# Nanobody variants against ParE

The target is plasmid stabilization protein ParE from Gammaproteobacteria.

Target sequence: MNYIVLYSPEAEQDLIEILAYGIERWGEQLAEEMYVKITGQLETLYFFPYRTKARRFNTREKLILDTPYRAIILIDENKKQVFILRILHTSKHIDERYK

Starting nanobody, numbered sequentially rather than by an antibody scheme: EVQVVESGGGLVQPGGSLRLSCAASGFTYSFEDQNVAWYRQAPGNQHERVAIIRSTGKASYPDSVKGRFTISRDNAKNTGYLQMNSLKSEDTAVYYCARGYDPSRYGVTQPYWGQGTQVTVSS

Structure prediction before any mutation:
Amino acid sequence: MNYIVLYSPEAEQDLIEILAYGIERWGEQLAEEMYVKITGQLETLYFFPYRTKARRFNTREKLILDTPYRAIILIDENKKQVFILRILHTSKHIDERYK
Amino acid sequence: EVQVVESGGGLVQPGGSLRLSCAASGFTYSFEDQNVAWYRQAPGNQHERVAIIRSTGKASYPDSVKGRFTISRDNAKNTGYLQMNSLKSEDTAVYYCARGYDPSRYGVTQPYWGQGTQVTVSS
């Protein structure tokens, strides 16, 4: 069973900020490679989104391999949708706890 | 109705080549604004993206296929291609094409997927 993958406005802004940060720190080529790694891995949730870790409040976590990022997702089984809520750096412990 | 159809899979010996095609119809927006991506699933493995060509024309590949796979597009034919050279047994998988707007630029825009085409690399 396949699931439509959708980005929340907050997750879109997270991507924009990740790209902007990477351009400033490492240049455009490496920032683009990071963006492609993130989106390529998140879009495979189309095939099976439950290969993720369950979290609080009925959300799940997708680790994005070979990056310092993870995504917080919500699966709407009725609509067959995976909603990407946030894309967060793994070092942001305090921000996770106030959702 | 949007349809995405892969073709060009088959059986090939190690070191051989195949070219996959990704035709589409029914999109209501310009094909040149689309990304085209190829994913694969080998038996027992998770799905992975193996190539993307963005609407800007920039192509990207993971290290596992870089230098062996080349993605391209023909806007006049509304078709994307994946040229696979120097094929190895670990390239055996079902290959899927995905097409649509860049998700970060256009918000809630779902990609559209084909049904997959089998590639088998075996001696």
């Amino acid at each position: 069973m396949n699931y439509i993958v959708l980005y929340s406005p907050e997750a879109e802004q997270d991507l924009i900020e990740i790209l902007a940060y990477g351009i400033e720190r490492w240049g455009e080529q490496l920032a683009e490679e990071m963006y492609v790694k993130i989106t390529g891995q998140l879009e495979t949730l189309y095939f099976f989104p439950y290969r993720t870790k369950a979290r609080r409040f009925n959300t799940r976590e997708k680790l994005i391999l070979d990056t310092p990022y993870r995504a917080i997702i919500l699966i709407d089984e009725n609509k067959k949708q995976v909603f990407i809520l946030r894309i967060l750096h793994t070092s942001k412990h305090i921000d996770e706890r106030y959702k | 109705e949007v349809q995405v159809v892969e073709s060009g899979g088959g059986l090939v010996q190690p070191g051989g080549s195949l070219r996959l095609s990704c035709a589409a119809s029914g999109f209501t927006y310009s094909f040149e604004d689309q990304n085209v991506a190829w994913y694969r699933q080998a038996p027992g493995n998770q799905h992975e993206r193996v190539a993307i060509i963005r609407s800007t024309g920039k192509a990207s590949y993971p290290d596992s296929v870089k230098g062996r796979f080349t993605i391209s597009r023909d806007n006049a034919k509304n078709t994307g291609y994946l040229q696979m050279n120097s094929l190895k047994s670990e390239d055996t998988a079902v290959y899927y094409c995905a097409r649509g707007y860049d998700p970060s630029r256009y918000g809630v825009t779902q990609p559209y997927w084909g049904q997959g085409t089998q590639v088998t690399v075996s001696s």

All structures and outcomes here are model predictions, untested by experiment.

## CDR2 and CDR3 around ParE Y35

The first variant makes three swaps in the binder's CDR3, D102->Q/S104->M/V108->Y. D102 and S104 both hydrogen-bond to target Y35, while V108 grazes target Y7 and E12. Predicted affinity falls sharply, leaving the starting design as the incumbent. No reliable binding pose emerges. Disturbed bonding to Y35 is a possible cause, but the swaps cannot be judged separately.

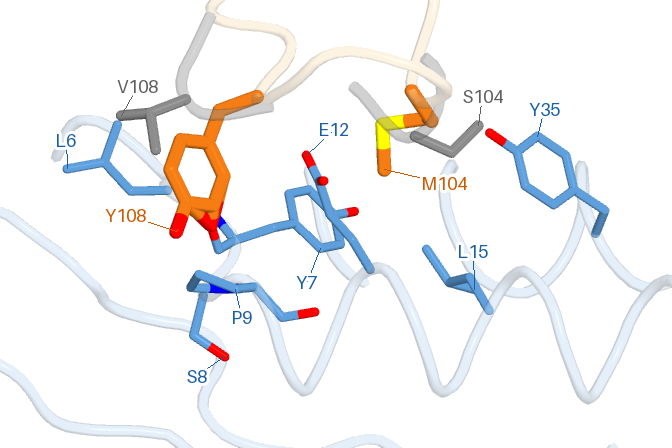
V108->Y and S104->M beside target L6, Y7, E12, L15 and Y35, with old side chains gray, new ones orange and target residues blue. Each close-up shows one of several predicted models, with close polar atoms joined by dashes; the text counts only contacts that most of the models share.

Next is R54->Y in CDR2, where the arginine forms a salt bridge with target E32 and lies against target Y35. The swap is predicted to be strongly deleterious. Tyrosine only brushes target Y35 and V36, although binder K58 now pairs with E32 and binder R49 bonds to the V36 backbone. A rigid ring may fit this site less well than a long, flexible chain.

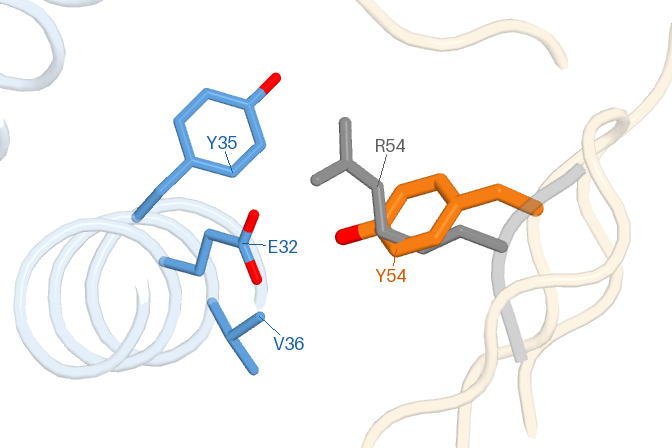
R54->Y with target E32, Y35 and V36.

R54->F/Y101->E/G107->N replaces the same arginine along with two CDR3 residues: Y101 has no lasting target contact, and G107 skims target E12. This is expected to be a much weaker binder. Its placement on ParE is uncertain, so contacts offer no explanation, though the result is consistent with a ring being unwelcome at 54.

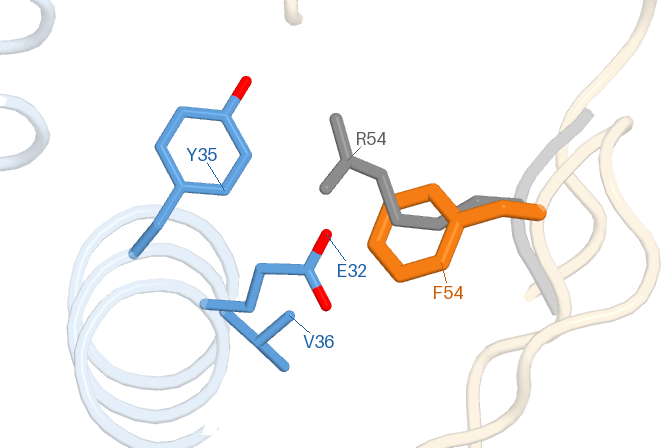
R54->F beside target E32, Y35 and V36.

P103->V changes the CDR3 proline that rests on target Y7. Predicted affinity falls steeply, and the variant has no dependable pose. Valine is also small and nonpolar, so the missing ingredient may be proline's ring, which restricts the backbone and could hold its neighbors toward target Y35.

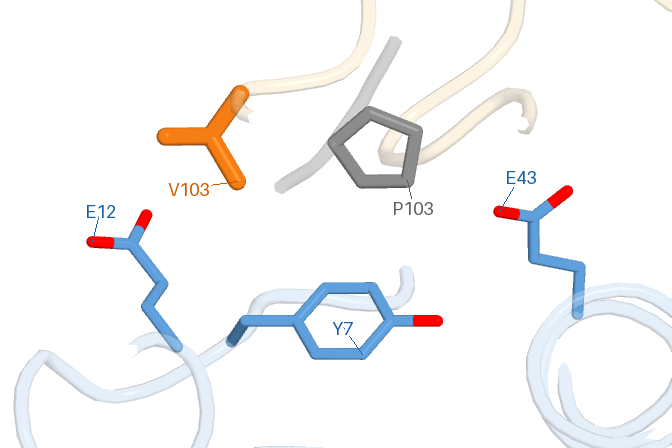
P103->V laid onto the incumbent's pose, with target Y7, E12 and E43.

R54->N puts a short amide in place of the arginine that spans target E32 and Y35. The swap is predicted to be deleterious. Asparagine makes no consistent contact, and the nanobody shifts. Binder R49, K58 and Y106 gain interactions with target V36, E32 and L19, respectively, but CDR3 loses contacts with target Y7 and Y35. Reach at position 54 may help keep both loops seated.

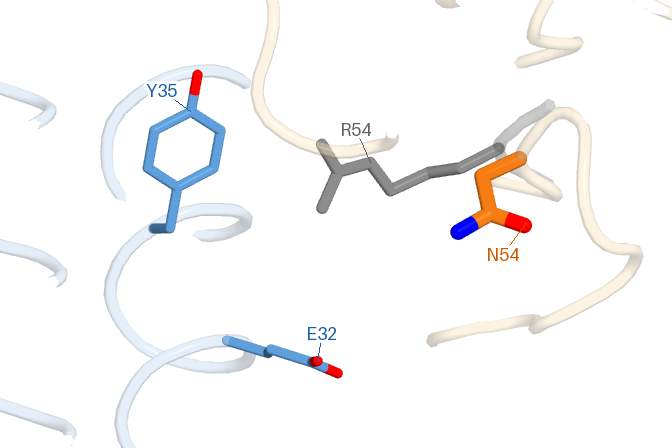
R54->N with target E32 and Y35.

## CDR3 facing ParE Y7 and the nearby helices

S60->V/P103->L/G107->I alters binder residues that lie against target V36, rest on Y7 and graze E12, respectively. A far weaker binder is expected. The model cannot place it reliably. Losing the proline could be enough, but the other two swaps may contribute.

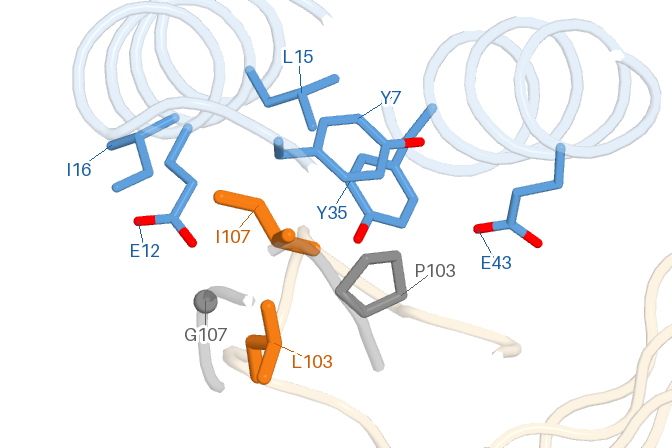
P103->L and G107->I laid onto the incumbent's pose, near target Y7, E12, L15, I16 and Y35.

P103->Y trades the proline on target Y7 for an aromatic residue. It is predicted to be highly deleterious, with no trustworthy pose. Two tyrosines can stack, but any such benefit seems unable to replace the shape proline gives the loop.

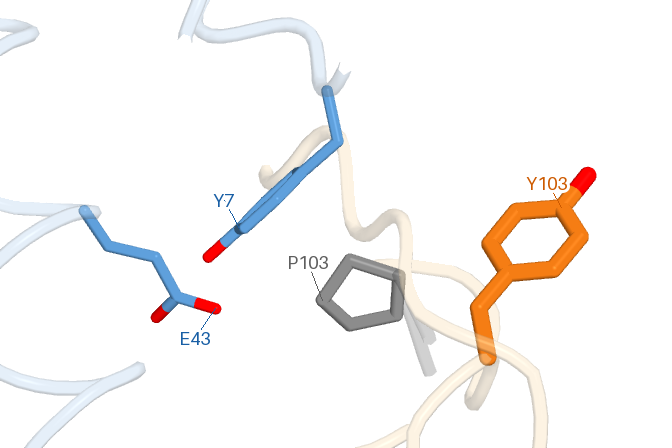
P103->Y with target Y7 and E43.

P103->F brings an aromatic ring without a hydroxyl to the same contact with target Y7. Predicted affinity again falls a long way, and the pose is unresolved. Valine, tyrosine and phenylalanine each fare badly alone, which points to a need for proline itself.

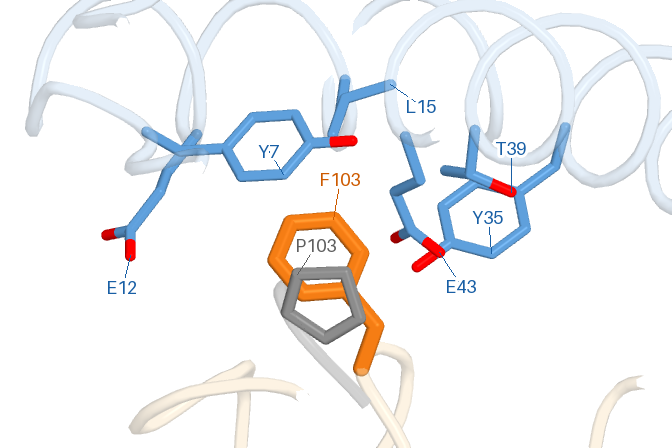
P103->F laid onto the incumbent's pose, among target Y7, E12, L15, Y35, T39 and E43.

S104->I replaces the CDR3 serine that touches and hydrogen-bonds to target Y35. Predicted affinity rises, and this variant becomes the incumbent. Isoleucine stays against Y35 and extends to target L15 and I16, so covering this nonpolar patch probably outweighs the lost hydrogen bond. Elsewhere, binder D102 settles against Y35, binder K58 forms a salt bridge with target E32, and binder R49 bonds to the backbone of target V36.

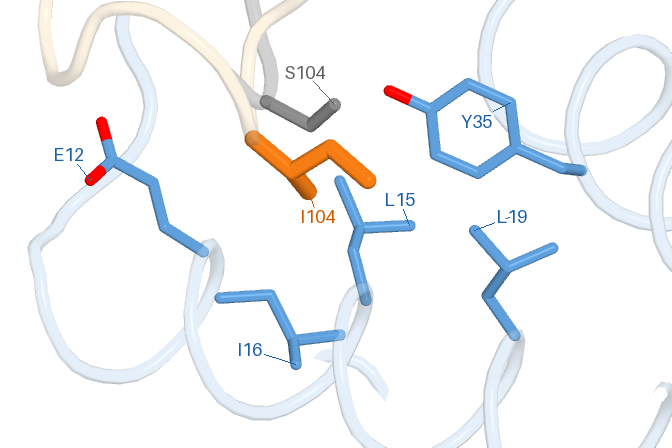
S104->I with target E12, L15, I16, L19 and Y35.

## The loops along ParE E32 to V36

K58->F/I104->H/V108->H spans both loops. In the incumbent, K58 pairs with target E32, I104 covers target L15, I16 and Y35, and the V108 backbone bonds to target E12. The combination is predicted to be beneficial, and all three swaps carry forward. F58 lies across target E32, E33 and V36, while binder S60 gains a hydrogen bond to E33. H104 loses L15 but bonds to Y35 as binder D102 stops doing so, and H108 touches ParE only lightly. The phenyl ring's broad contact is a plausible source of the gain, although no swap is isolated here.

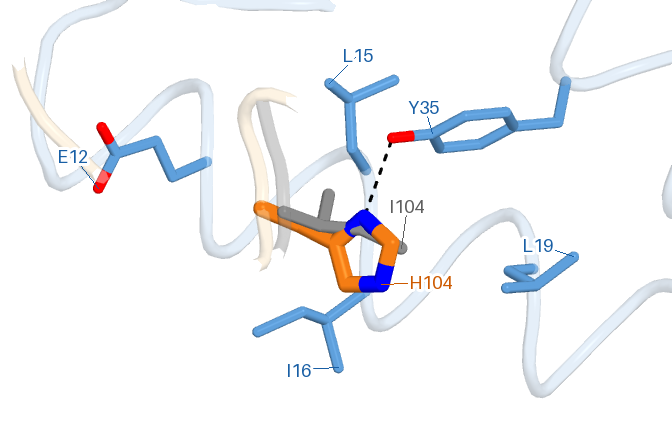
I104->H with target E12, L15, I16, L19 and Y35.

F58->I/S60->Y/G107->D replaces that ring, the serine bonded to target E33 and the glycine near target E12. Predicted affinity falls heavily. Y60 bonds to target E32 and covers E33 and V36, but I58 and D107 find no stable partner. Binder Y39, I52 and R54 also lose interactions with target E43, V36 and Y35, respectively. In this combination, a ring at 60 apparently cannot stand in for one at 58.

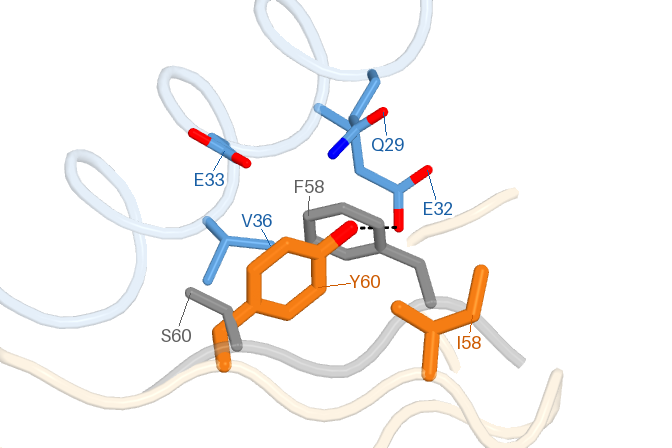
S60->Y and F58->I with target Q29, E32, E33 and V36.

S60->D changes only the serine that hydrogen-bonds to target E33. The variant is expected to be a much weaker binder. Aspartate touches target V36 but puts its negative charge close to that of E33, so repulsion likely replaces a favorable bond.

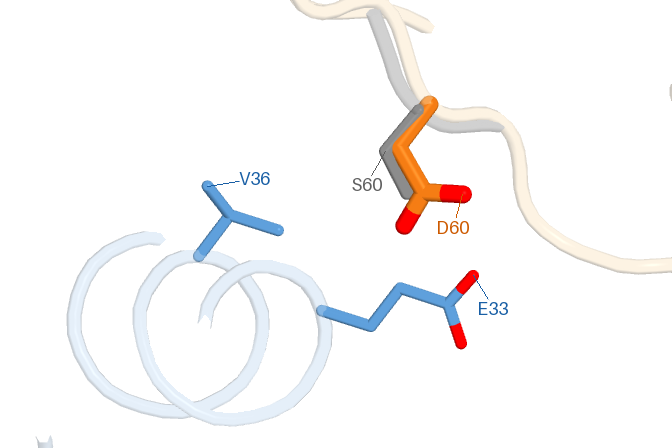
S60->D with target E33 and V36.

F58->V/G107->A/T109->S removes the ring lying on target E32, E33 and V36 and alters two marginal contacts, G107 near target E12 and T109 near target V5 and L6. The set is predicted to be strongly deleterious. V58 makes no lasting contact, and A107 and S109 remain peripheral. Binder R54, S60 and H104 lose interactions with target V36, E33 and I16, respectively. Valine may be too short to reach the helix, though the CDR3 swaps could share the blame.

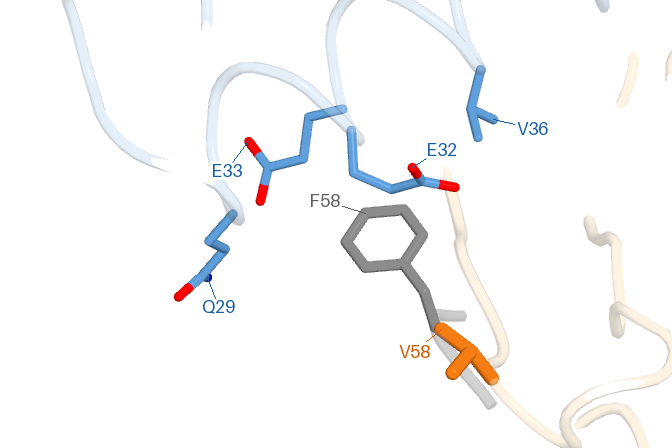
F58->V with target Q29, E32, E33 and V36.

## Side chains flanking ParE Y35

H104->I returns isoleucine to the site where histidine touches target I16 and bonds to target Y35. This is expected to be a stronger binder, and it takes over as the incumbent. Contact with target L15 returns, as does the hydrogen bond from binder D102 to Y35. Position 104 seems best used for nonpolar packing, leaving the polar bond to D102. The earlier three-swap gain therefore appears to come from F58, H108 or both.

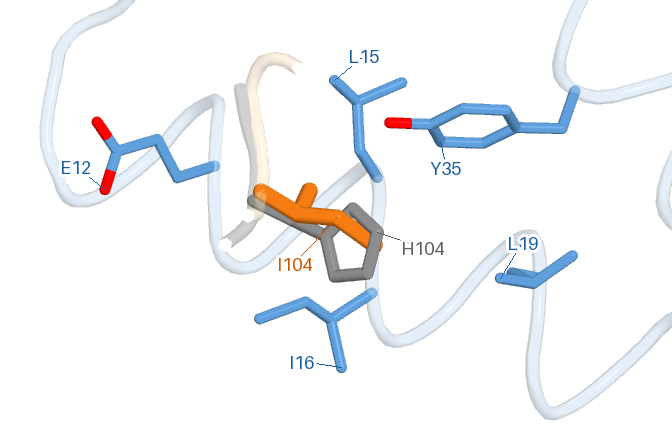
H104->I with target E12, L15, I16, L19 and Y35.

F58->I/D102->E/I104->L changes the ring on target E32, E33 and V36, the aspartate bonded to target Y35, and the isoleucine on the nonpolar patch. Predicted affinity falls far below the incumbent's. I58 has no regular partner, E102 only grazes Y35, and L104 misses target L15. Binder P103 also comes off target Y7. Exact length and branching may matter even when chemistry is conserved, but the individual costs are unknown.

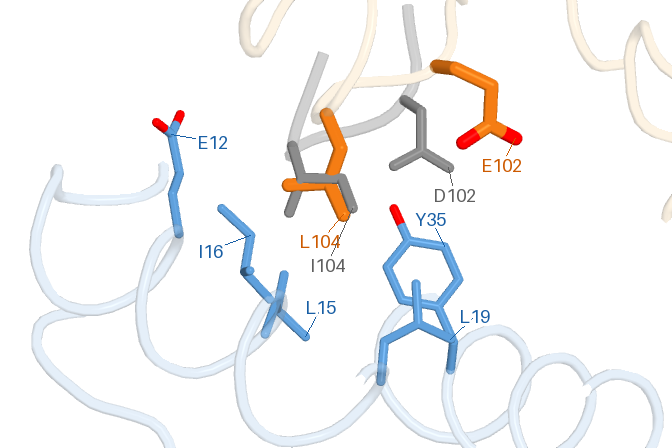
I104->L and D102->E with target E12, L15, I16, L19 and Y35.

R54->M replaces the arginine that pairs with target E32 and now rests on both Y35 and V36. The swap is predicted to be neutral, and the incumbent keeps R54. Methionine has no salt bridge and only brushes Y35 and V36, so contacts do not explain the tolerance. Length and flexibility may matter more than charge, or the swaps accumulated since the other changes at 54 may cushion the loss.

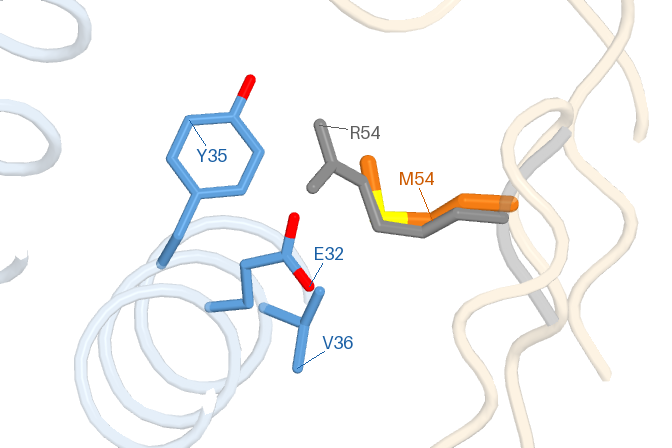
R54->M with target E32, Y35 and V36.

## The whole interface

The best design carries K58->F/S104->I/V108->H. It is expected to be a far stronger binder than the start, and its interface is modelled with confidence.

Final sequence: EVQVVESGGGLVQPGGSLRLSCAASGFTYSFEDQNVAWYRQAPGNQHERVAIIRSTGFASYPDSVKGRFTISRDNAKNTGYLQMNSLKSEDTAVYYCARGYDPIRYGHTQPYWGQGTQVTVSS

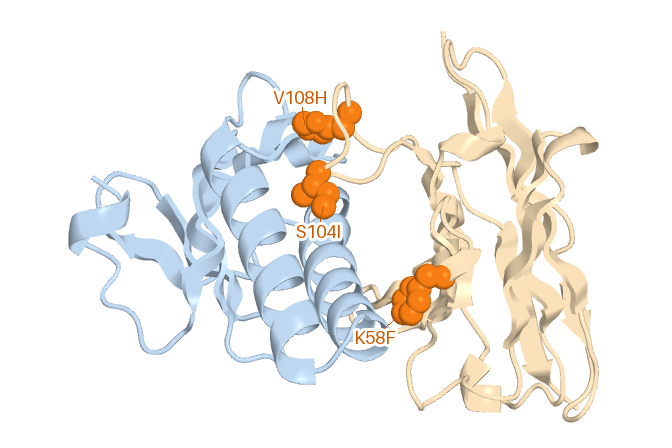
The final complex, with ParE pale blue, the nanobody pale orange and side chains that differ from the start as orange spheres.

The predictions favor a binder that engages ParE with CDR2, CDR3 and its framework. Framework Y39 hydrogen-bonds to target E43 and framework R49 to the backbone of target V36, while binder H47, Y96 and W113 gather around target F47. None of these positions is varied, so their preferences are untested.

In CDR3, the favored pattern is proline at 103 against target Y7 and isoleucine at 104 on target L15, I16 and Y35. Aspartate at 102 bonds to Y35 and histidine at 108 to target E12, though neither is examined alone. In CDR2, the predictions favor a long, flexible arginine or methionine at 54, a small uncharged hydrogen-bond donor at 60 and, on evidence from combined swaps only, phenylalanine at 58. They argue against replacing P103, putting a ring or a short amide at 54, shrinking 58 to isoleucine or valine, or placing a negative charge at 60 beside target E33.